Q: The target is a phage portal protein from Sulfobacillus, possibly a single domain of it.

Target sequence: MEFKDHGLALRPVRIDDGSILYKILAYAHEVYRRCMRGELSYARKMIIGLAEYAVEGWHMEAGRLPEGSKAEGGRTVLDPWQLNMLDAWNPCGDAKAVLGTMTGMVPELSRLNIELSKITGCDPKTETWQRAWELVI

Starting binder: MTKEEKDELQRKLFDKQDKIEAEFDEDDDGGGDDDEKFDEFFEPIFKIIFKVILKLEEEKEEEKQ

Modelled complex:
């Protein structure tokens, strides 16, 4: 398959009018599905994946390329507010607490959706984004 | 969207995700990078989510016309 992207974890996956944020939505729906099945270890892993996408989004906002500066500890360049958000996104507890953590991530992931779409020239599809999140709160 | 419509759509999406999971061996042996295995599992899932949501938006626009 010659449609694979390279380099950036946040690049849109090429489907139709794809956006990297499709992976975010898939992760979110898996968090919800796994929580409903009681598979909390898997759900927490997906939350960590969402947080990693947020970190990559912050790097893209700052103009930092992951490949060119796969710096040892890329997290050391994060601002205090970003580190505070990562600390707040702690998926501890039962299924309700894990879903609560994900709900708390939505505002920042939604902000990144808009900003990264501007940077990459992609359509943010904000109505689709909102409807997909509404299915999982 | 009504609560009943949301529940029905959510059920349909979960059914499709269950089929993808059953086809994919989640007890991976780590033969490749975990990230590659993760992407192979999640790409079909987000494609289904996106197509379903887009279809619902198209049906709404047709109803308005």
């Amino acid at each position: 398959m010659e449609f694979k992207d390279h380099g950036l974890a946040l690049r849109p996956v090429r489907i139709d009018d794809g956006s990297i944020l499709y992976k975010i939505l898939a992760y979110a729906h898996e968090v919800y599905r796994r929580c409903m099945r009681g598979e909390l270890s898997y759900a927490r892993k997906m939350i960590i994946g969402l947080a990693e996408y947020a970190v990559e989004g912050w790097h893209m906002e700052a103009g930092r390329l992951p490949e060119g500066s796969k710096a040892e500890g890329g997290r050391t360049v994060l601002d205090p507010w970003q580190l505070n958000m990562l600390d707040a996104w702690n998926p501890c507890g039962d299924a309700k607490a894990v879903l609560g953590t994900m709900t708390g991530m939505v505002p920042e992931l939604s902000r990144l959706n808009i900003e990264l779409s501007k940077i990459t020239g992609c359509d943010p599809k904000t109505e689709t984004w909102q409807r997909a999140w509404e299915l999982v709160i | 969207m009504t609560k009943e419509e949301k529940d029905e759509l959510q059920r349909k999406l979960f059914d499709k995700q269950d089929k993808i999971e059953a086809e994919f061996d989640e007890d991976d042996d780590g033969g490749g990078d975990d990230d590659e295995k993760f992407d192979e599992f999640f790409e079909p899932i987000f494609k289904i989510i996106f197509k379903v949501i887009l279809k619902l938006e198209e049906e709404k626009e047709e109803e308005k016309q």

A: Every structure and binding effect here is computed rather than measured.

Q: Does editing the binder with L9A and I48V reduce binding to the target?

A: No, predicted binding holds. The starting binder has no reliable placement to compare with. In the mutant, A9 on helix 1 grazes target L135, and V48 on helix 2 makes no lasting contact. Neither edit is kept.

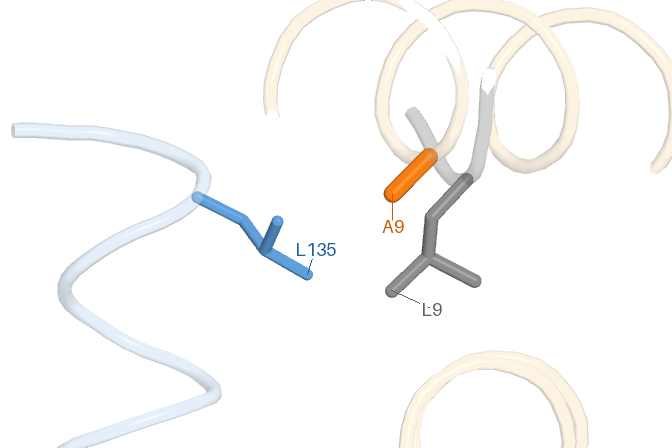
L9A near target L135, with the old side chain gray, the new one orange and target residues blue. These views use one predicted model apiece and draw its polar contacts as dashes; a bond that most other predictions lack is treated as absent in the text.

Q: Is the F14L, F38H mutant likely to gain or lose affinity?

A: Likely neither. Both edits replace a phenylalanine, one on each helix, but the binder's placement stays uncertain and the parent remains.

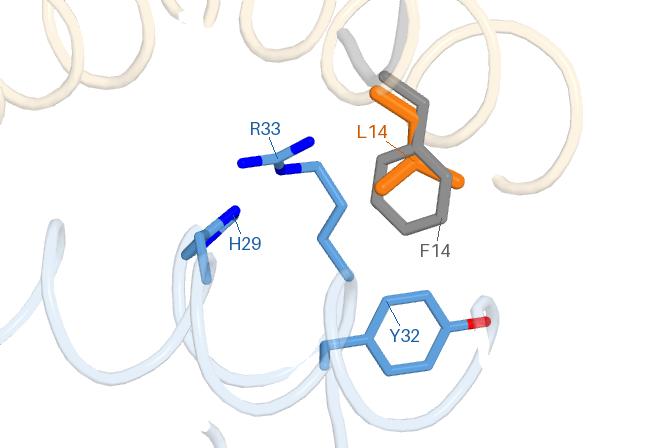
F14L with target H29, Y32 and R33.

Q: Do K12L, F38H and K51N sacrifice binding strength?

A: No, predicted strength is preserved. Removing a lysine from each helix alongside F38H still gives no dependable docking, and the edits are dropped.

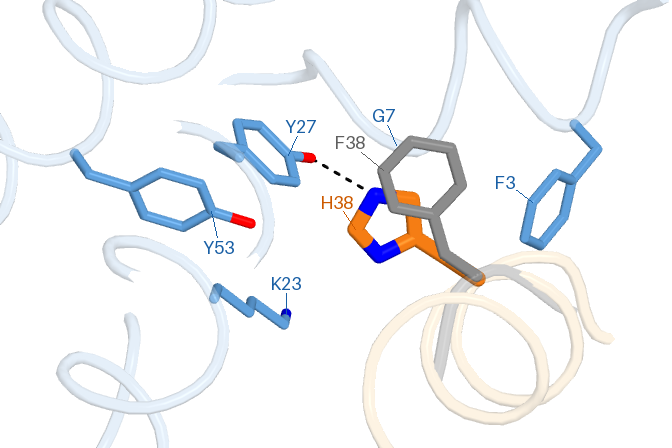
F38H, with the old binder overlaid on the new pose, near target K23, Y27 and Y53.

Q: Do E26A and F50L reduce binding?

A: No, modelled binding holds. Trimming a loop glutamate and a helix 2 ring leaves the placement unresolved, so the parent stays.

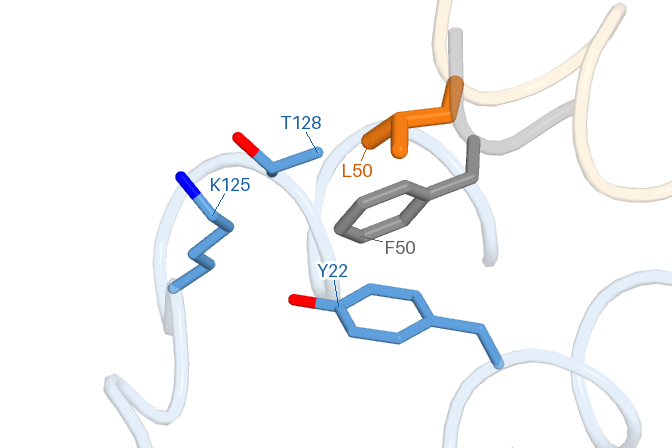
F50L with target Y22, K125 and T128.

Q: Assess whether D39V with F42W gains or loses affinity.

A: It is likely to lose affinity. Helix 2 gives up a charge and takes on a larger ring, but without a trustworthy pose, contacts cannot explain the loss.

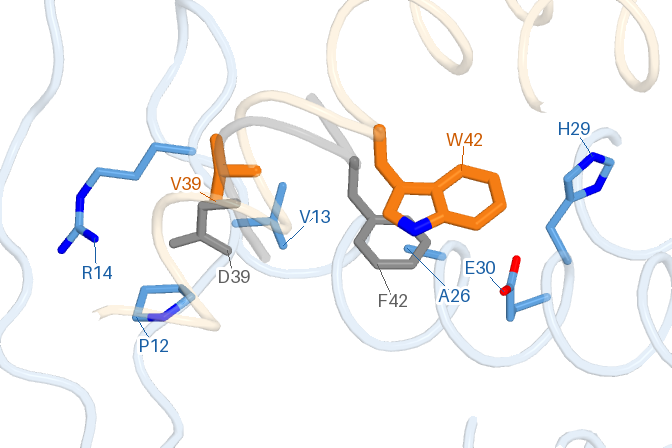
F42W and D39V, with the old binder overlaid on the new pose, near target A26, H29 and E30.

Q: Do F41Y and E59K sacrifice strength?

A: No, predicted strength improves, and this becomes the parent. The binder now has a defined pose, with Y41 on helix 2 lying against target E30 and hydrogen bonding to it and to target R34. K59 makes no stable contact. The added hydroxyl plausibly suits this charged patch, though the edits are not separated.

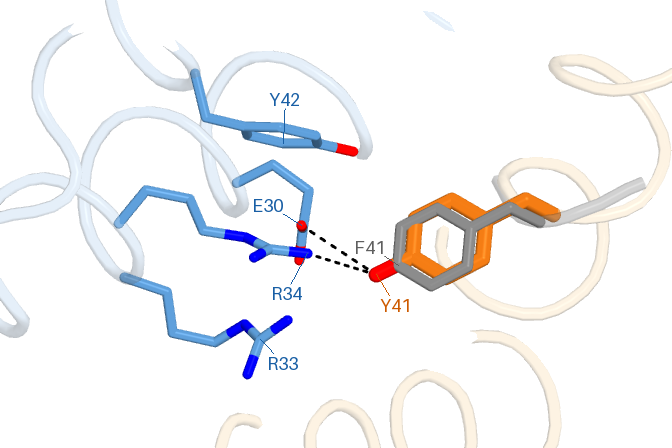
F41Y with target E30, R33 and R34.

Q: Do F46A and I48V reduce binding?

A: No, they increase predicted binding, and both are kept. Binder F46 lay against target Y22 and K23, whereas A46 touches only Y22. Position 48 stays out of contact, and binder Q17 gains a hydrogen bond to target E30. Less bulk may let the helices settle better.

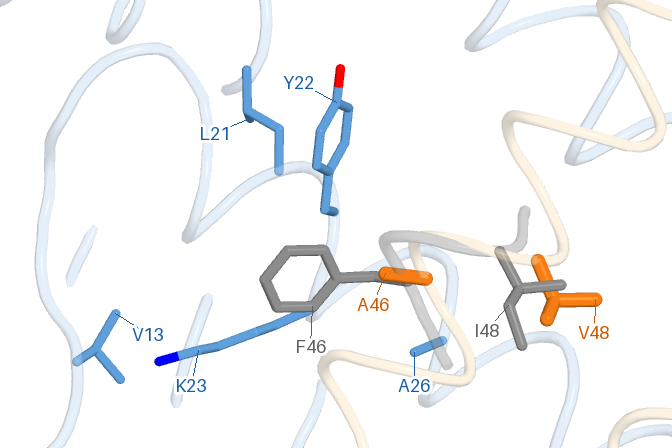
F46A and I48V with target Y22, K23 and A26.

Q: Is the Q17H, F42D mutant likely to gain or lose affinity?

A: Likely to lose a great deal. Binder F42 covered target A26, Y27, E30 and M46, and D42 trades that surface for a salt bridge to target K23. H17 still touches target R33 but lacks the glutamine's bond to E30. Binder Y41 also loses its hold on E30 and R33. The salt bridge seems poor compensation.

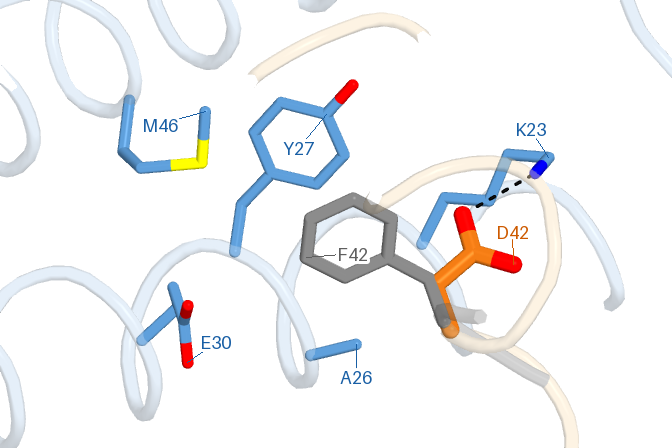
F42D with target K23, A26, Y27, E30 and M46.

Q: Do D29S and F50Y sacrifice strength?

A: No, computed strength is preserved, and the parent stays. Loop position 29 has no regular contact either way. The ring at binder position 50 keeps target T128 and exchanges target Y22 for L21, apparently an even trade.

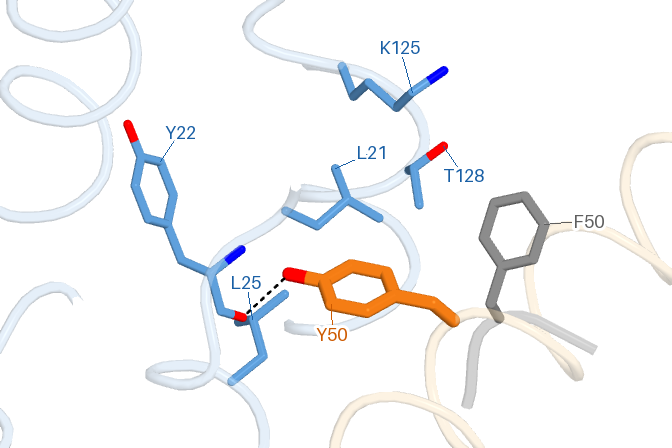
F50Y with target L21, Y22 and T128.

Q: On the current parent, do F14L and F38H reduce binding?

A: No, predicted binding increases, and both carry forward. Binder F38 only brushed target Y27, while H38 rests against it and forms a hydrogen bond. L14 retains target Y32 and R33 but releases M36. Binder Q17 and E21 also settle against target H29 and R33, respectively. This pair made no difference earlier, so its benefit probably depends on an established pose.

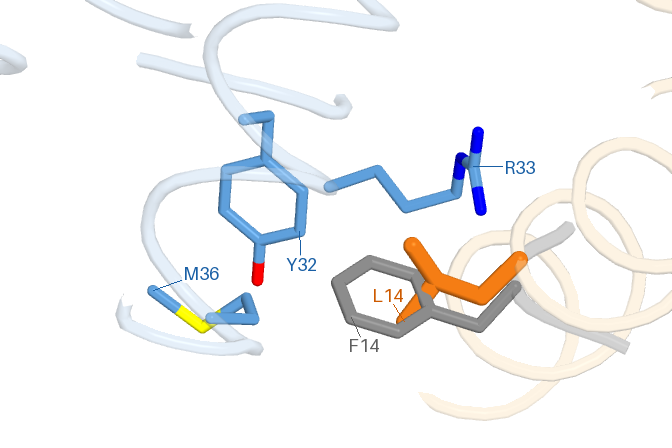
F14L with target Y32, R33 and M36.

Q: Assess the affinity of the D18N, E36L mutant.

A: It is likely to fall. Binder D18 formed salt bridges with target R33 and R37, which neutral N18 reduces to hydrogen bonds. Position 36 stays off the interface. The pose shifts, and binder Q17 loses target H29 and E30. The arginines probably prefer a negative partner.

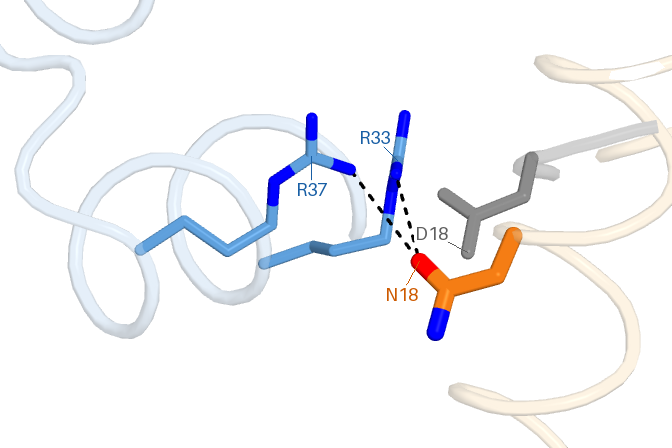
D18N with target R33 and R37.

Q: Do E5I, L13V and F50L sacrifice strength?

A: No, predicted strength improves, giving a new parent. The contacts do not explain why. Binder position 5 remains unengaged, V13 skims target H29 and L135 as leucine did, and L50 only brushes target T128, where phenylalanine pressed against both it and L25.

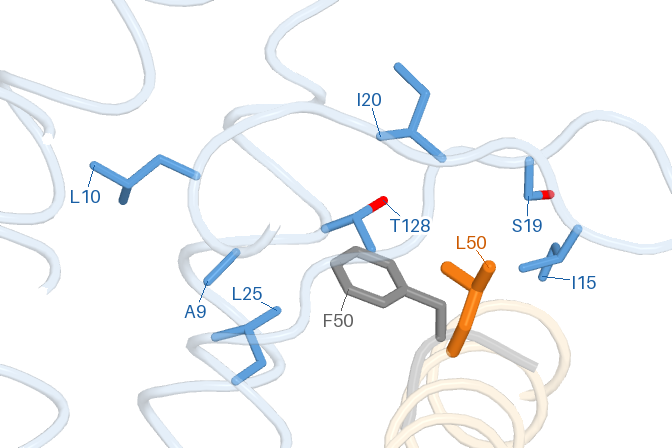
F50L with target I20, L25 and T128.

Q: Do D18E and I53M reduce binding?

A: Yes, they reduce predicted binding, though the contacts show no obvious cause. Binder E18 keeps the salt bridges to target R33 and R37, and M53 adds target L135 to isoleucine's T128, R131 and A132. Both side chains are longer and more flexible, so holding them in place may cost more.

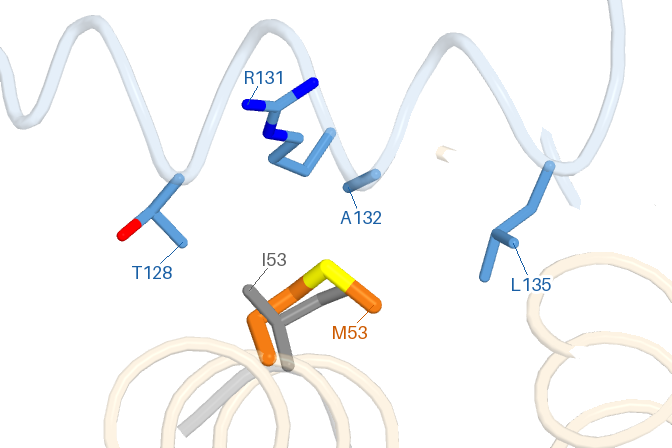
I53M with target T128, R131, A132 and L135.

Q: Is the M1Q, Q10Y, F42L mutant likely to gain or lose affinity?

A: Likely to lose heavily, and its placement becomes uncertain. In the parent, M1 lies against target R131, E134 and L135, Q10 hydrogen bonds to target Y32 and the L135 backbone, and F42 covers the patch around target Y27. With all these anchors changed together, none can be singled out.

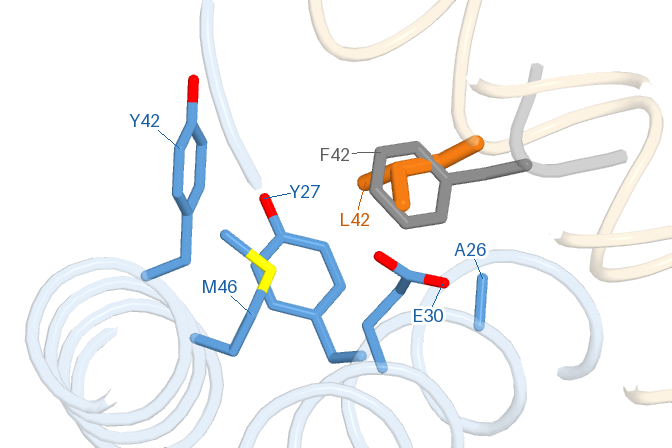
F42L with target A26, Y27, E30 and M46.

Q: Do L14K and K60R sacrifice strength?

A: Yes, much predicted strength is sacrificed. Binder L14 nestled against target Y32 and R33. K14 loses Y32 and brings a positive charge beside R33, from which binder E21 loses its close packing. R60, like the lysine before it, sits near positive target R131. Repulsion is a reasonable suspect.

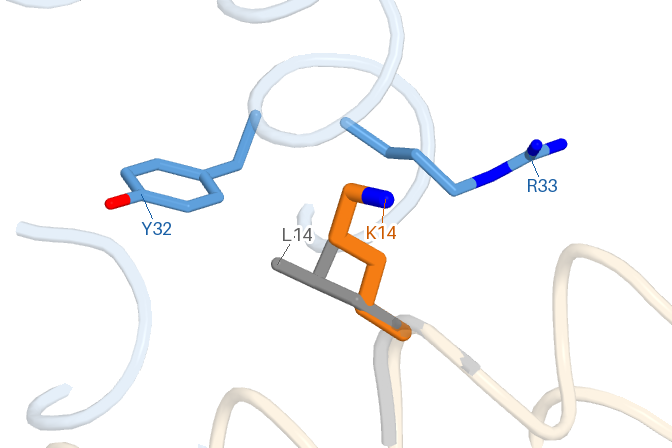
L14K with target Y32 and R33.

Q: Do L14Q and F42L reduce binding?

A: Yes, predicted binding drops sharply. Binder Q14 keeps target Y32 but loses R33, and L42 keeps target A26 and Y27 but loses E30 and M46. Binder M1 and E21 lose contacts too. Since glutamine is uncharged, lost nonpolar coverage may matter as well as repulsion.

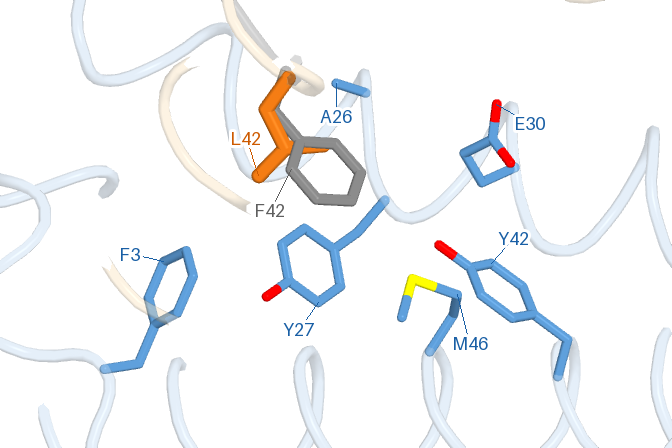
F42L with target A26, Y27, E30 and M46.

Q: Assess whether F42I with K47E gains or loses affinity.

A: Likely neither, so the parent stays. Binder I42 touches target K23 and Y27, giving up A26, E30 and M46, while binder H38 picks up M46, perhaps compensating. E47 loses lysine's faint contact with target I15 and D16. A ring at position 42 therefore seems dispensable in this setting.

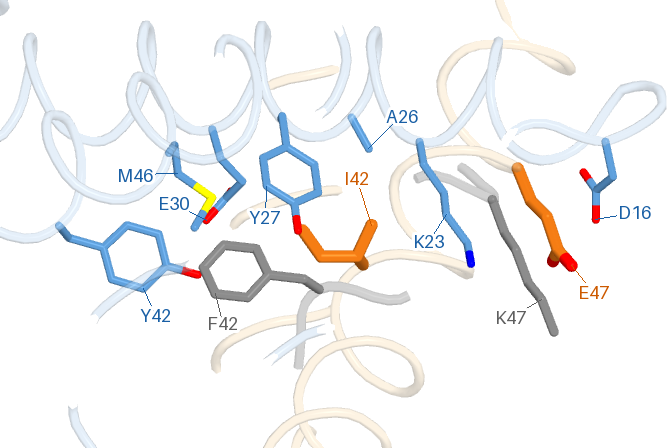
F42I and K47E with target D16, K23, Y27 and M46.

Q: Do L56Y and E57I sacrifice strength?

A: No, predicted strength improves, and both are kept. Binder L56 had no regular partner, whereas Y56 lies against target R131. E57 hydrogen bonded to target T128 but sat near negative E127, and I57 fits against both without that repulsion. Either change on helix 2 could contribute.

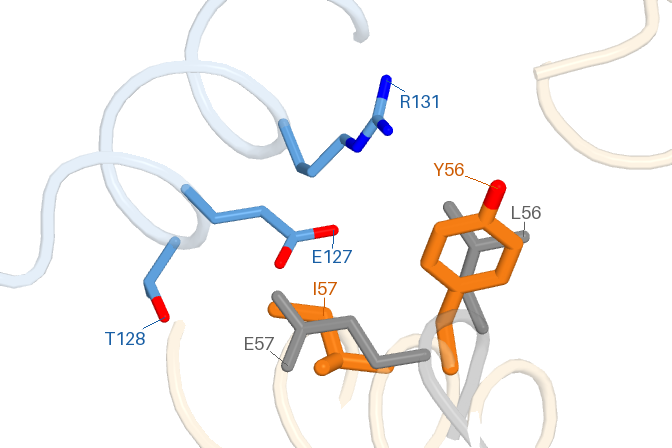
E57I and L56Y with target E127, T128 and R131.

Q: Do L9A and K51N reduce binding?

A: Yes, they reduce predicted binding. Binder A9 still meets target L135, and position 51 stays out of contact. Binder M1 loses L135, although Y56 gains it and a hydrogen bond to target E134. Alanine may cover L135 less well, but the contacts give no clear answer.

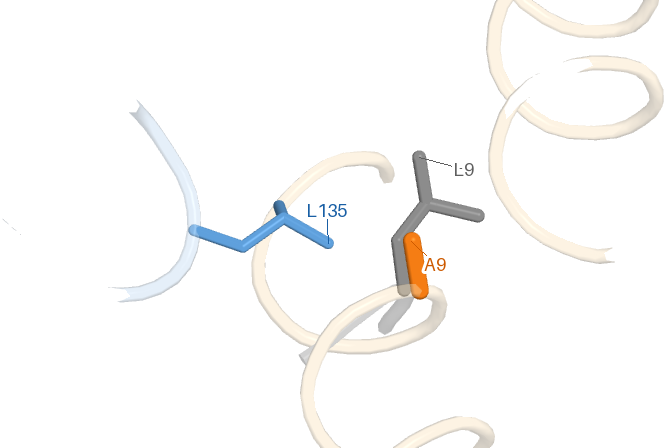
L9A with target L135.

Q: Which design comes out best overall?

A: The parent made by L56Y and E57I, which also carries E5I, L13V, F14L, F38H, F41Y, F46A, I48V, F50L and E59K. It is predicted to bind far better than the start, with a confidently modelled interface.

Final sequence: MTKEIKDELQRKVLDKQDKIEAEFDEDDDGGGDDDEKHDEYFEPIAKVILKVILKYIEKKEEEKQ

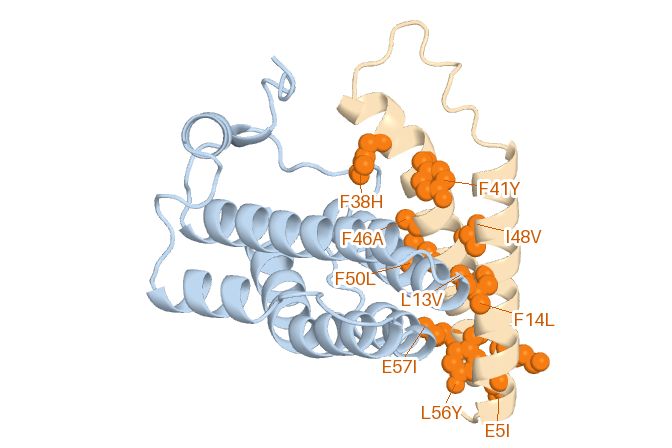
The final complex, with the target pale blue, the binder pale orange and side chains that differ from the start as orange spheres.

Q: What does this target want from a binder?

A: The predictions favor two helices combining nonpolar coverage with well-placed polar groups, although edits made in groups leave individual credit uncertain.

On binder helix 1, they favor acidic D18 and E21 facing the target's arginine cluster of R33, R34 and R37, with nonpolar L14 against target Y32 and R33. Binder Q10 and Q17 supply hydrogen bonds, while L9 and the terminal M1 cover target L135.

On binder helix 2, they favor polar rings, with H38 at target Y27 and Y41 at target E30, R33 and R34. Binder position 42 suits phenylalanine, or possibly isoleucine, and small A46 sits with L50 against target Y22. Binder I53, Y56 and I57 cover the target stretch from E127 to L135.

Changes to avoid, judging from the mutants predicted to be weaker, are lysine or glutamine at binder position 14, aspartate or leucine at 42, neutralizing D18, and lengthening D18 and I53 together.